Engineer: The target is the ribonuclease P protein component from Actinomycetota, and the binder is a 78-residue minibinder.
Target sequence: MLPPDARLRRPSDFSDVMRRGPGRGRGAAPALVVHARLLPAEPADAPSPLPPVRVGFAVPKAVGGAVVRNLVRRRLRELSRQRLPGWPPGASLVVRALPPAAGAGWDELGAQLDAAAGAALRRASVPRGAGVP
Starting binder sequence: SEEELQLYMNLFEAGVTKAMVLDGIKDIEEAEDKAEEYYEELVKKYESGELEIFEDENGNKYIIIGNDLKFELDFSNQ

Backbone model:
């Protein structure tokens, strides 16, 4: 599943991701919302590298019964594990399922996760000058 | 702990439920903005020992939000 050092574990880290403020962004899709906190990039020779990506998952009871919620949670964990190399170091993410996640297929959840995470991370970045995609 | 993290995640979802059900906010992004405020209130109550956690007849744990709205807690995180 998700490696231990990629798990968001502390309540204070969760609260830091969920608050509004600099370095934070949210991206919504029909089946899920991604909340992101992104630490600023560091020079390559910085004394301490940025921490690895950490991800937490919330699948509330509005999504369905326990069997359905466990399935959705496992899918979101595995989809996120596959995407860890593509997410920037220093990011902390919380993926929250919405009720449509109960009926969403694997490819649909993956596409929505990509869209929502991309939007959340873009919004968490410092404002860009012109010409950067 | 993992169970404590799940509790805080539940408190945020309770805030979303309060915004959508009690305040009538239909837009998810607007509800989440309001939920942040409710989340902070619920966290304060929990950390001060003032948040009562109840158990229903089926063994499900819940909290009361607003005056009488039950929000069921989910600790099944594996």
Nobody has measured binding here: the structures and the effects of every edit are the output of a structure prediction model.

Engineer: The starting design is the first reference. Take F12V. Binder Phe12 sits on helix 1 and packs against target Phe14, Met18, His35 and Arg96. What does valine do there?

Analyst: This mutant is predicted to destabilize the complex, by a large margin, so the starting design stays the reference. The model no longer places the binder with confidence, which leaves no new contacts to read. Valine is smaller and not aromatic, so it probably cannot fill the space the phenylalanine ring occupies.

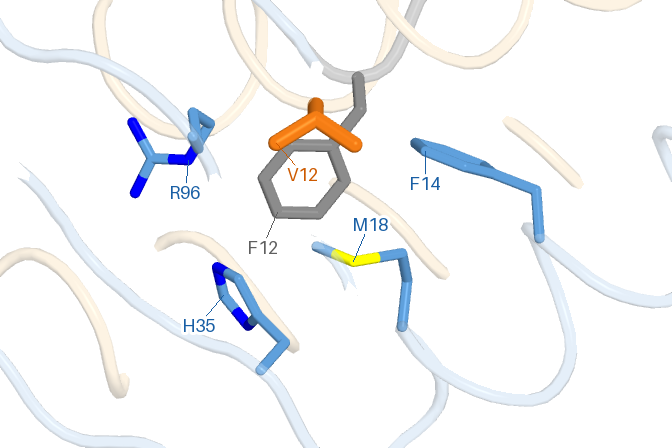
Close-up of F12V, with the old side chain in gray, the new one in orange and target residues Phe14, Met18, His35 and Arg96 in blue. In every panel, a dashed line is a polar contact in that particular model; the description keeps to bonds found in a majority of the models.

Engineer: Next is E32D, on helix 2. Binder Glu32 packs on target Val33 and Arg96 and forms a salt bridge with that arginine. How does the shorter acid fare?

Analyst: It is favored by the calculation, and E32D becomes the reference. Asp32 keeps the salt bridge with target Arg96, gives up the contact with Val33 and now rests against target Arg26. A likely reason is that the shorter side chain holds its negative charge in a better place between two positive residues.

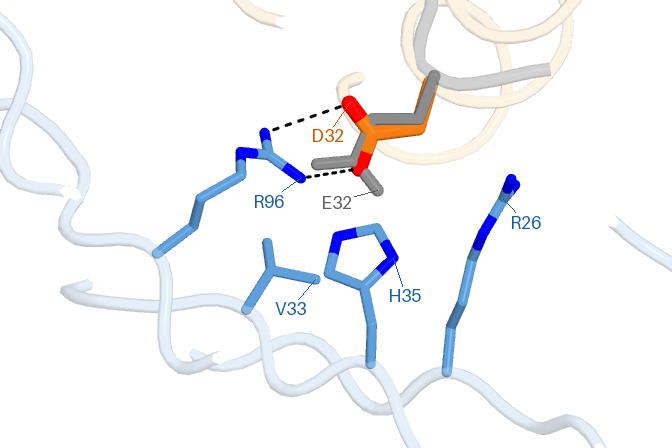
Close-up of E32D, with target residues Arg26, Val33, His35 and Arg96.

Engineer: Now L73S. Binder Leu73 lies in a loop near the C-terminus and makes only marginal contact with target Lys61. Does serine change anything?

Analyst: By the model, this mutant is far less likely to bind, and the reference stands. No dependable placement of the binder comes out of the prediction. So slight a contact with the target doesn't explain so large a loss. Leu73 may matter more inside the binder itself, where swapping a nonpolar side chain for a polar one could upset the fold.

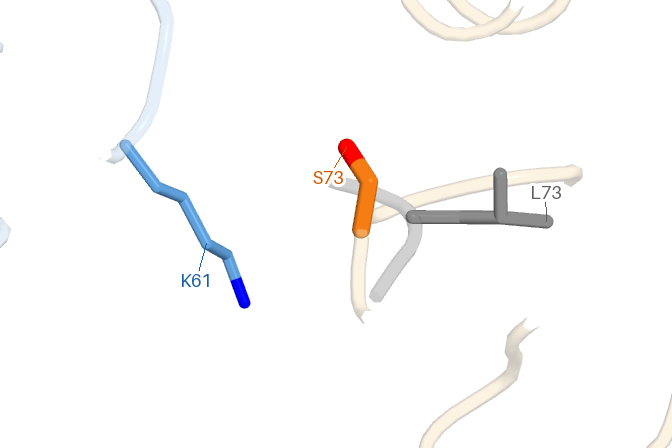
Close-up of L73S, with the variant laid onto the earlier design's pose and target residue Lys61 drawn.

Engineer: What about E4Q? Binder Glu4 is near the start of helix 1, against target Pro11.

Analyst: The edit is predicted to weaken binding greatly, so it isn't carried forward. Yet Gln4 still packs on target Pro11, and binder Asp33 even gains a salt bridge with target Arg20. The contacts don't account for the drop, and I would leave it unexplained.

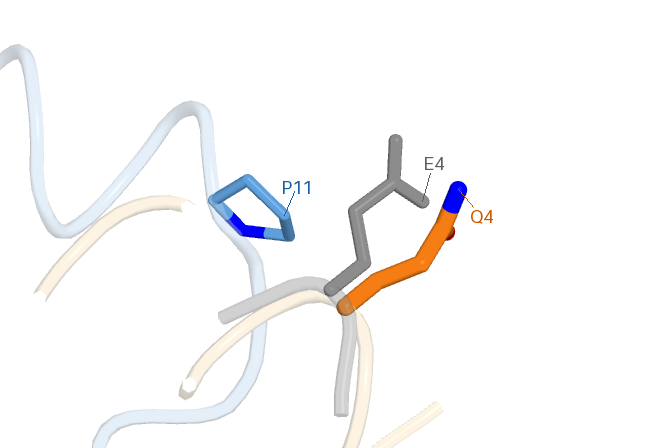
Close-up of E4Q, with target residue Pro11.

Engineer: E13K reverses a charge on helix 1. Binder Glu13 packs on target Pro60 and pairs with target Arg96 in a salt bridge. What happens with lysine?

Analyst: The calculation strongly disfavors it, and the reference is unchanged. The binder loses its well-defined position on the target. Lysine would set a positive charge near Arg96, so repulsion in place of attraction is the likely cause.

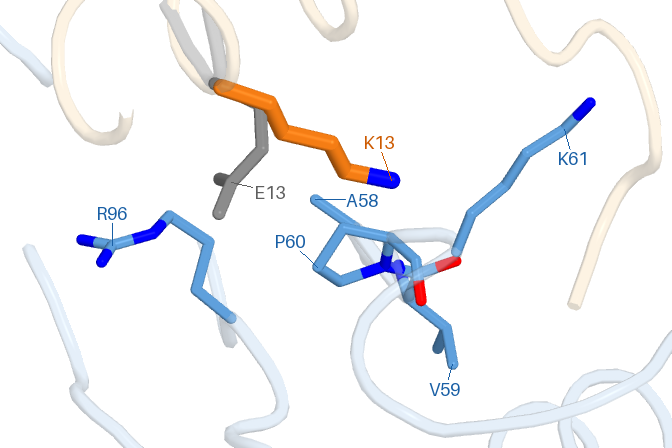
Close-up of E13K, with the variant laid onto the earlier design's pose and target residues Ala58, Val59, Pro60, Lys61 and Arg96 drawn.

Engineer: Then N77Y, in the C-terminal loop. Binder Asn77 packs on target Arg73 and hydrogen-bonds to it. Can tyrosine take over?

Analyst: It is predicted to destabilize the complex severely, and the reference stays as it was. Tyr77 only grazes target Arg73, and the hydrogen bond is gone. The much larger aromatic side chain may simply fit poorly at this spot.

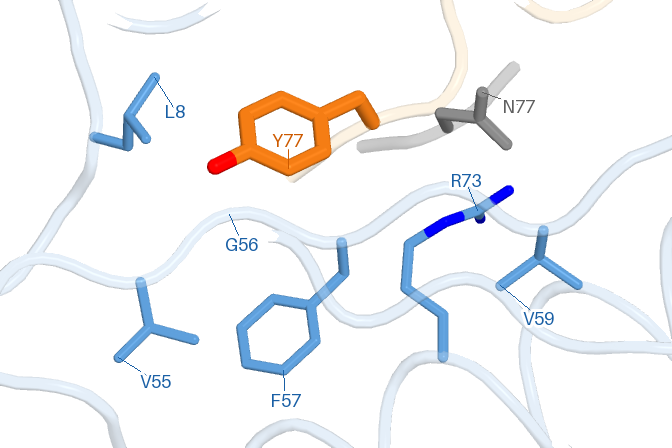
Close-up of N77Y, with target residues Leu8, Val55, Gly56, Phe57, Val59 and Arg73.

Engineer: E36Y is on helix 2. In the reference, binder Glu36 packs on target Arg19 and Arg20 and has a salt bridge with Arg20. Is tyrosine a fair exchange for that charge?

Analyst: By the model, this mutant is more likely to bind, and it becomes the new reference, now carrying E32D and E36Y. The salt bridge goes, but Tyr36 packs on target Met18, Arg19, Arg20, Arg26 and His35, and hydrogen-bonds to Arg26 and His35. The gain plausibly comes from a large aromatic side chain that also has a polar group to offer.

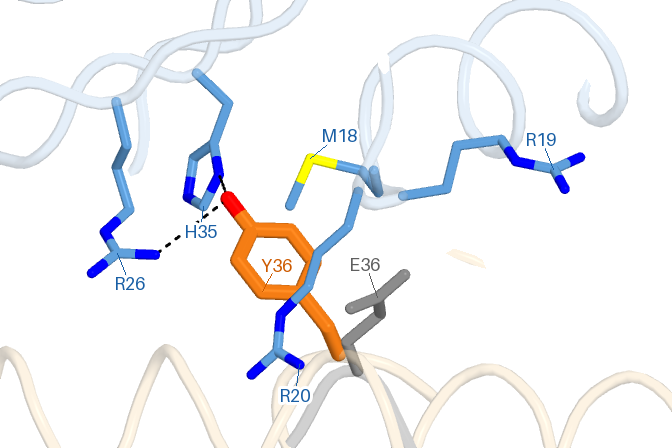
Close-up of E36Y, with target residues Met18, Arg19, Arg20, Arg26 and His35.

Engineer: Back to helix 1 with F12L. Binder Phe12 still packs on target Phe14, Met18, His35 and Arg96. Is leucine enough?

Analyst: The prediction is for much weaker binding, so Phe12 stays. As with valine, the model finds no pose it trusts. Leucine is bigger than valine but still lacks the ring, which suggests that this pocket needs an aromatic side chain and not just a nonpolar one.

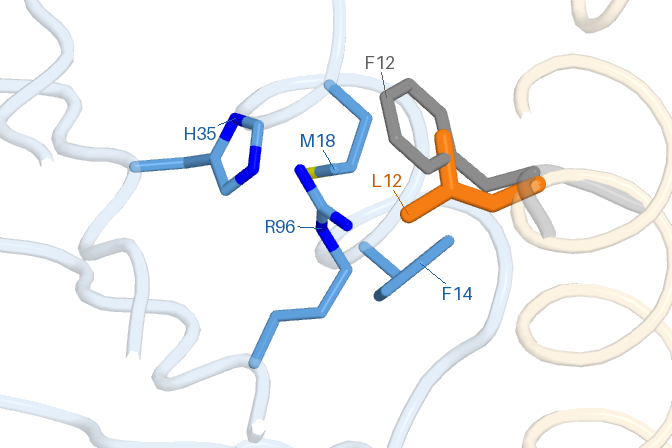
Close-up of F12L, with the variant laid onto the earlier design's pose and target residues Phe14, Met18, His35 and Arg96 drawn.

Engineer: And E13S? Binder Glu13 has the same two partners as before, target Pro60 by packing and target Arg96 by salt bridge.

Analyst: This edit is disfavored by the calculation, clearly though less drastically than E13K, and the reference holds. Ser13 has only a faint contact with target Pro60 and no salt bridge. Elsewhere, binder Glu29 comes away from target Ala28, and binder Asp32 from target Arg26. Loss of the negative charge facing Arg96 is the likely reason, and it agrees with the lysine result.

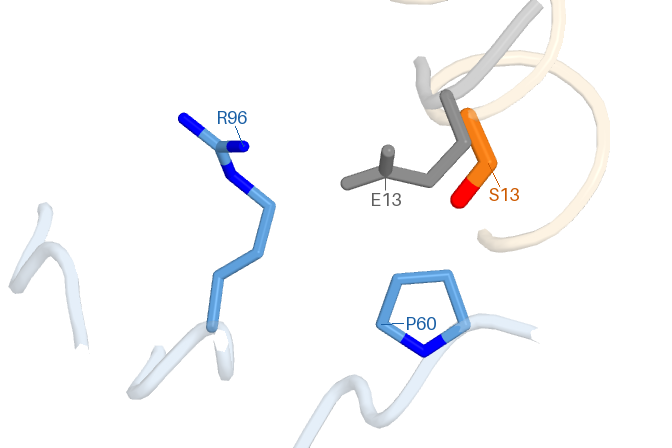
Close-up of E13S, with target residues Pro60 and Arg96.

Engineer: L5V trims a helix 1 side chain. Binder Leu5 packs on target Leu8, Arg9 and Phe14. What does the model say?

Analyst: It predicts weaker binding, and Leu5 is kept. Val5 touches target Arg9, Arg10, Pro11 and Phe14 but not Leu8. Binder Ser1 gains a backbone-to-backbone hydrogen bond with target Arg9, while binder Glu29 loses its packing on target Ala28. The missing nonpolar contact with Leu8 may be what costs it.

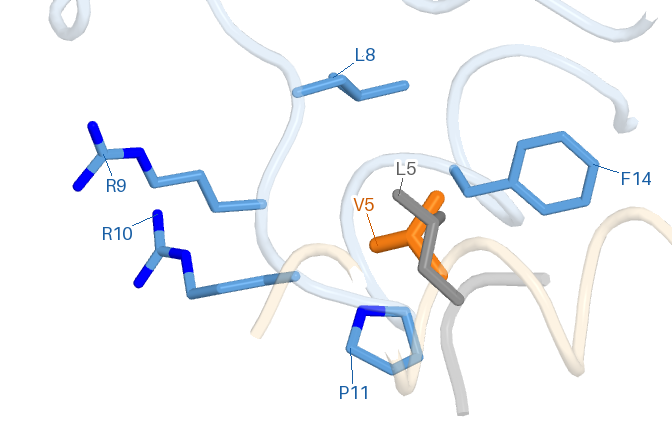
Close-up of L5V, with target residues Leu8, Arg9, Arg10, Pro11 and Phe14.

Engineer: On helix 2, D33S. Binder Asp33 holds a salt bridge with target Arg26. Can serine stand in?

Analyst: The mutant is less likely to bind, by the model, and the reference doesn't change. Ser33 hydrogen-bonds to target Arg20 through both its backbone and its side chain, but the salt bridge with Arg26 is lost. Next to so many arginines, a neutral side chain probably cannot replace a negative one.

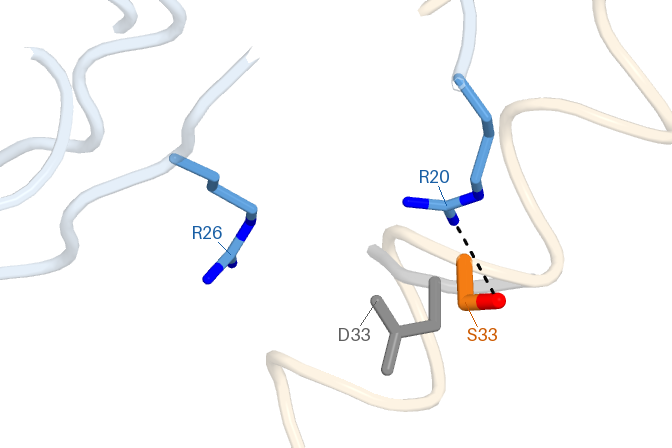
Close-up of D33S, with target residues Arg20 and Arg26.

Engineer: M9N puts a polar side chain on helix 1. Binder Met9 packs on target Phe14, Phe57 and Ala58. What is the effect?

Analyst: A large one: the edit is predicted to destabilize the complex, and Met9 remains. The model cannot say with any confidence where this binder sits. Asparagine is polar and smaller, a poor match for a nonpolar patch, which is the likely explanation.

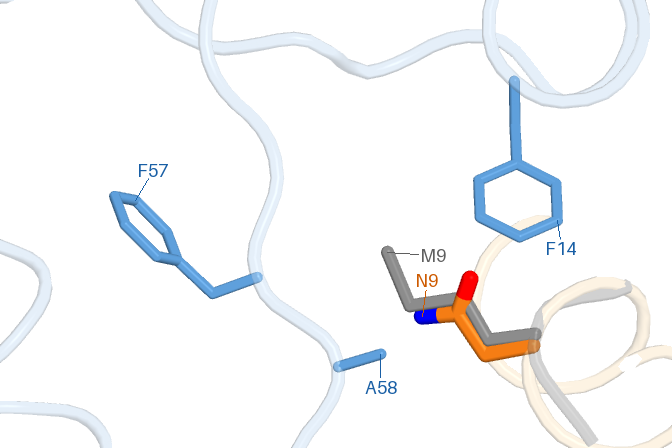
Close-up of M9N, with the variant laid onto the earlier design's pose and target residues Phe14, Phe57 and Ala58 drawn.

Engineer: G15A is also on helix 1, but binder Gly15 has no lasting contact with the target. Does the edit register at all?

Analyst: It does. G15A is predicted to strengthen binding and joins E32D and E36Y in the reference. Ala15 doesn't touch the target either, though binder Asp32 gains a salt bridge with target Arg26. Alanine generally suits a helix better than glycine, so a steadier helix 1 is a plausible cause, but the contacts can't confirm it.

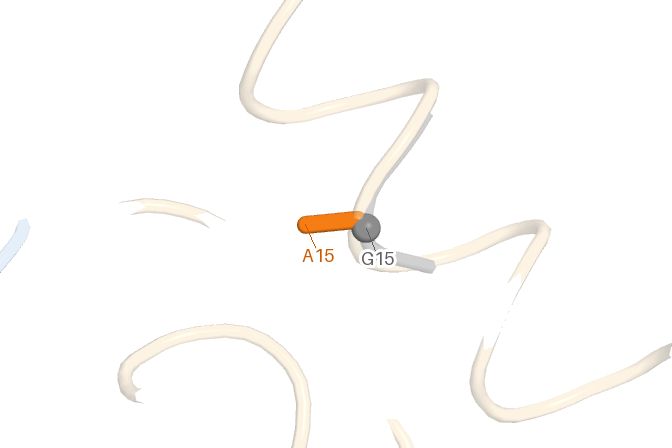
Close-up of G15A, where no target residue is close enough to be drawn.

Engineer: N77Q returns to the C-terminal loop. Binder Asn77 packs on and hydrogen-bonds to target Arg73. Does one more carbon in the side chain matter?

Analyst: Hardly: the calculation neither favors nor disfavors it, and the reference keeps asparagine. Gln77 has only a loose contact with target Arg73, without the hydrogen bond. That bond therefore seems to count for little, which fits the idea that tyrosine's bulk was the trouble here.

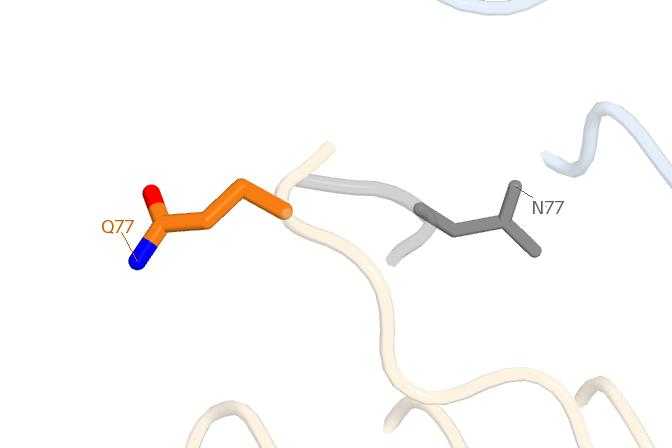
Close-up of N77Q, with the old binder laid onto the new pose and no target residue close enough to be drawn.

Engineer: L5I keeps the side chain nonpolar and about the same size. Binder Leu5 is on target Leu8, Arg9 and Phe14. How does isoleucine do?

Analyst: It is predicted to weaken binding by a large amount, so leucine stays. Ile5 packs on target Arg9, Arg10 and Pro11, losing both Leu8 and Phe14, and binder Phe12 also loses its contact with target Phe14. As with valine, the contact with Leu8 is missing, and here more nonpolar contact goes with it, which may explain the bigger drop.

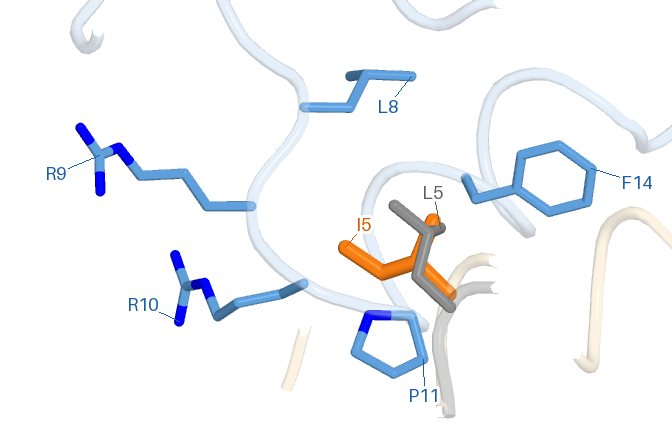
Close-up of L5I, with target residues Leu8, Arg9, Arg10, Pro11 and Phe14.

Engineer: Now E4V, at the position where glutamine was tried. Binder Glu4 packs on target Pro11.

Analyst: The model sees no real difference in binding, and the reference is kept. Val4 also packs on target Pro11, which may be all this position has to do. Since valine removes the charge too, charge loss alone is a poor explanation for the glutamine result, which was judged against an earlier reference.

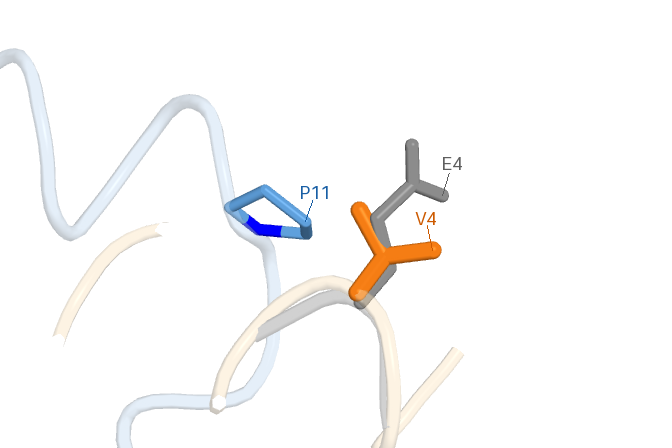
Close-up of E4V, with target residue Pro11.

Engineer: Q78E changes the last residue of the binder. Gln78 has slight contact with target Asn70 and Arg73. Does an added negative charge help?

Analyst: Not noticeably; predicted stability is about level, and the reference stands. Glu78 lightly touches target Arg73 and Arg77 and forms no salt bridge with either. The chain end probably sits too loosely against the target for the charge to matter.

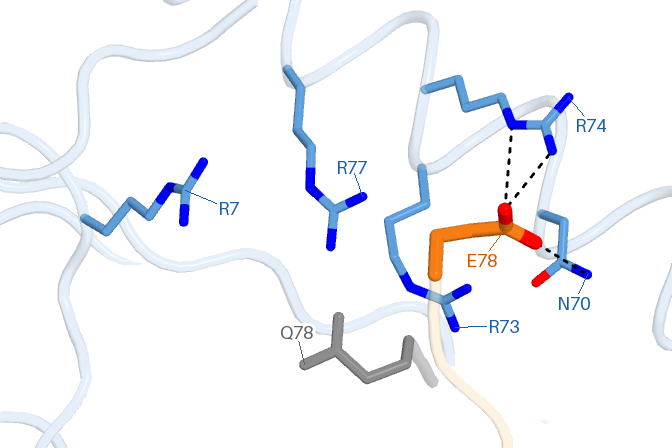
Close-up of Q78E, with target residues Arg7, Asn70, Arg73, Arg74 and Arg77.

Engineer: E29M, on helix 2. Binder Glu29 packs on target Ala28, and its backbone hydrogen-bonds to target Arg26. What does methionine bring?

Analyst: The edit is disfavored by the calculation, and Glu29 stays. Met29 keeps the backbone hydrogen bond and packs on both Arg26 and Ala28 of the target. However, binder Asp32 loses its salt bridge with target Arg26, and binder Tyr39 its packing on target Met18. Removing a negative charge beside Arg26 may be part of the reason.

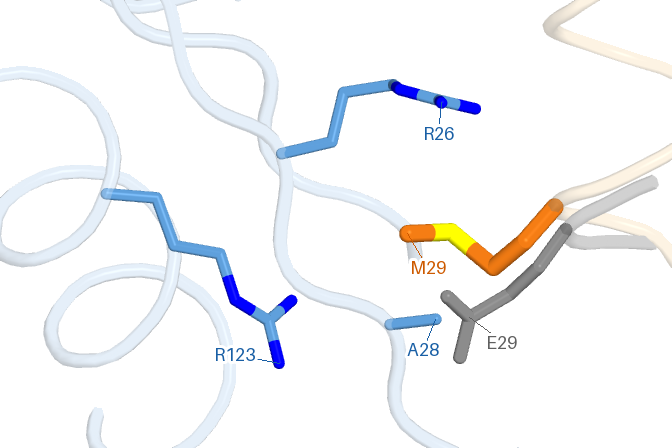
Close-up of E29M, with target residues Arg26, Ala28 and Arg123.

Engineer: And D74Y, in the C-terminal loop? Binder Asp74 packs on target Lys61 and has a salt bridge with target Arg69.

Analyst: This mutant is about as likely to bind as the reference, by the model, so Asp74 is retained. Tyr74 still packs on target Lys61 but has no salt bridge, and binder Ser76 loses its hydrogen bond to target Arg69. The continued packing on Lys61 may offset those losses.

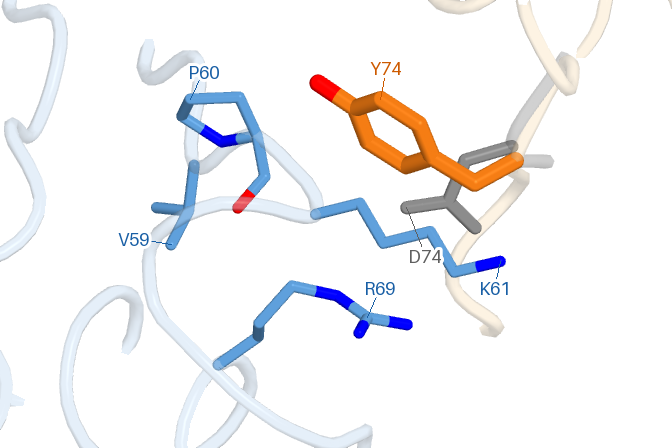
Close-up of D74Y, with target residues Val59, Pro60, Lys61 and Arg69.

Engineer: Which design comes out on top?

Analyst: The one with E32D, E36Y and G15A. It is predicted to bind far better than the starting design, and the model is confident of its interface.
Final binder sequence: SEEELQLYMNLFEAAVTKAMVLDGIKDIEEADDKAYEYYEELVKKYESGELEIFEDENGNKYIIIGNDLKFELDFSNQ

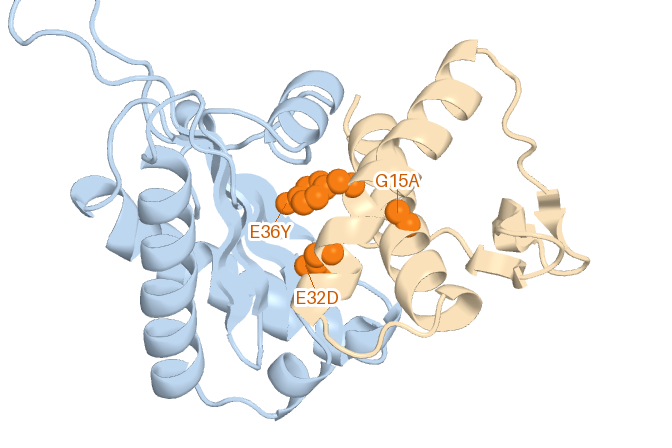
The whole final complex, with the target in pale blue, the binder in pale orange and the side chains that differ from the start as orange spheres.

Engineer: So what does this target want from a binder?

Analyst: The predictions favor two kinds of surface. Helix 1 should be nonpolar where it meets target Phe14 and its neighbors: phenylalanine at 12, where valine and leucine both fail; methionine at 9, where asparagine fails; and leucine at 5, where even valine and isoleucine lose ground.

Around the target's arginines, negative charge is favored. Position 13 should keep its glutamate near Arg96, since serine is worse and lysine worse still. On helix 2, aspartate does well at 32 and 33, and glutamate beats methionine at 29. Charge isn't the whole story, though: at 36, tyrosine outdoes glutamate by packing broadly and hydrogen-bonding to Arg26 and His35.

Contacts with the target don't tell everything. Alanine beats glycine at 15 without touching it, and serine at 73 is very costly although leucine scarcely meets it. The C-terminal loop is more forgiving: 74 and 78 accept the edits tried, and 77 accepts glutamine but not bulky tyrosine. Position 4 tolerates valine yet not glutamine, for reasons the contacts don't show.

What to avoid, then, is shrinking or polarizing the nonpolar face of helix 1, and removing or reversing the acids that face the arginines. Binder Tyr8, Ile28 and Tyr39 also touch the target, but no edit tests them, so their importance remains open.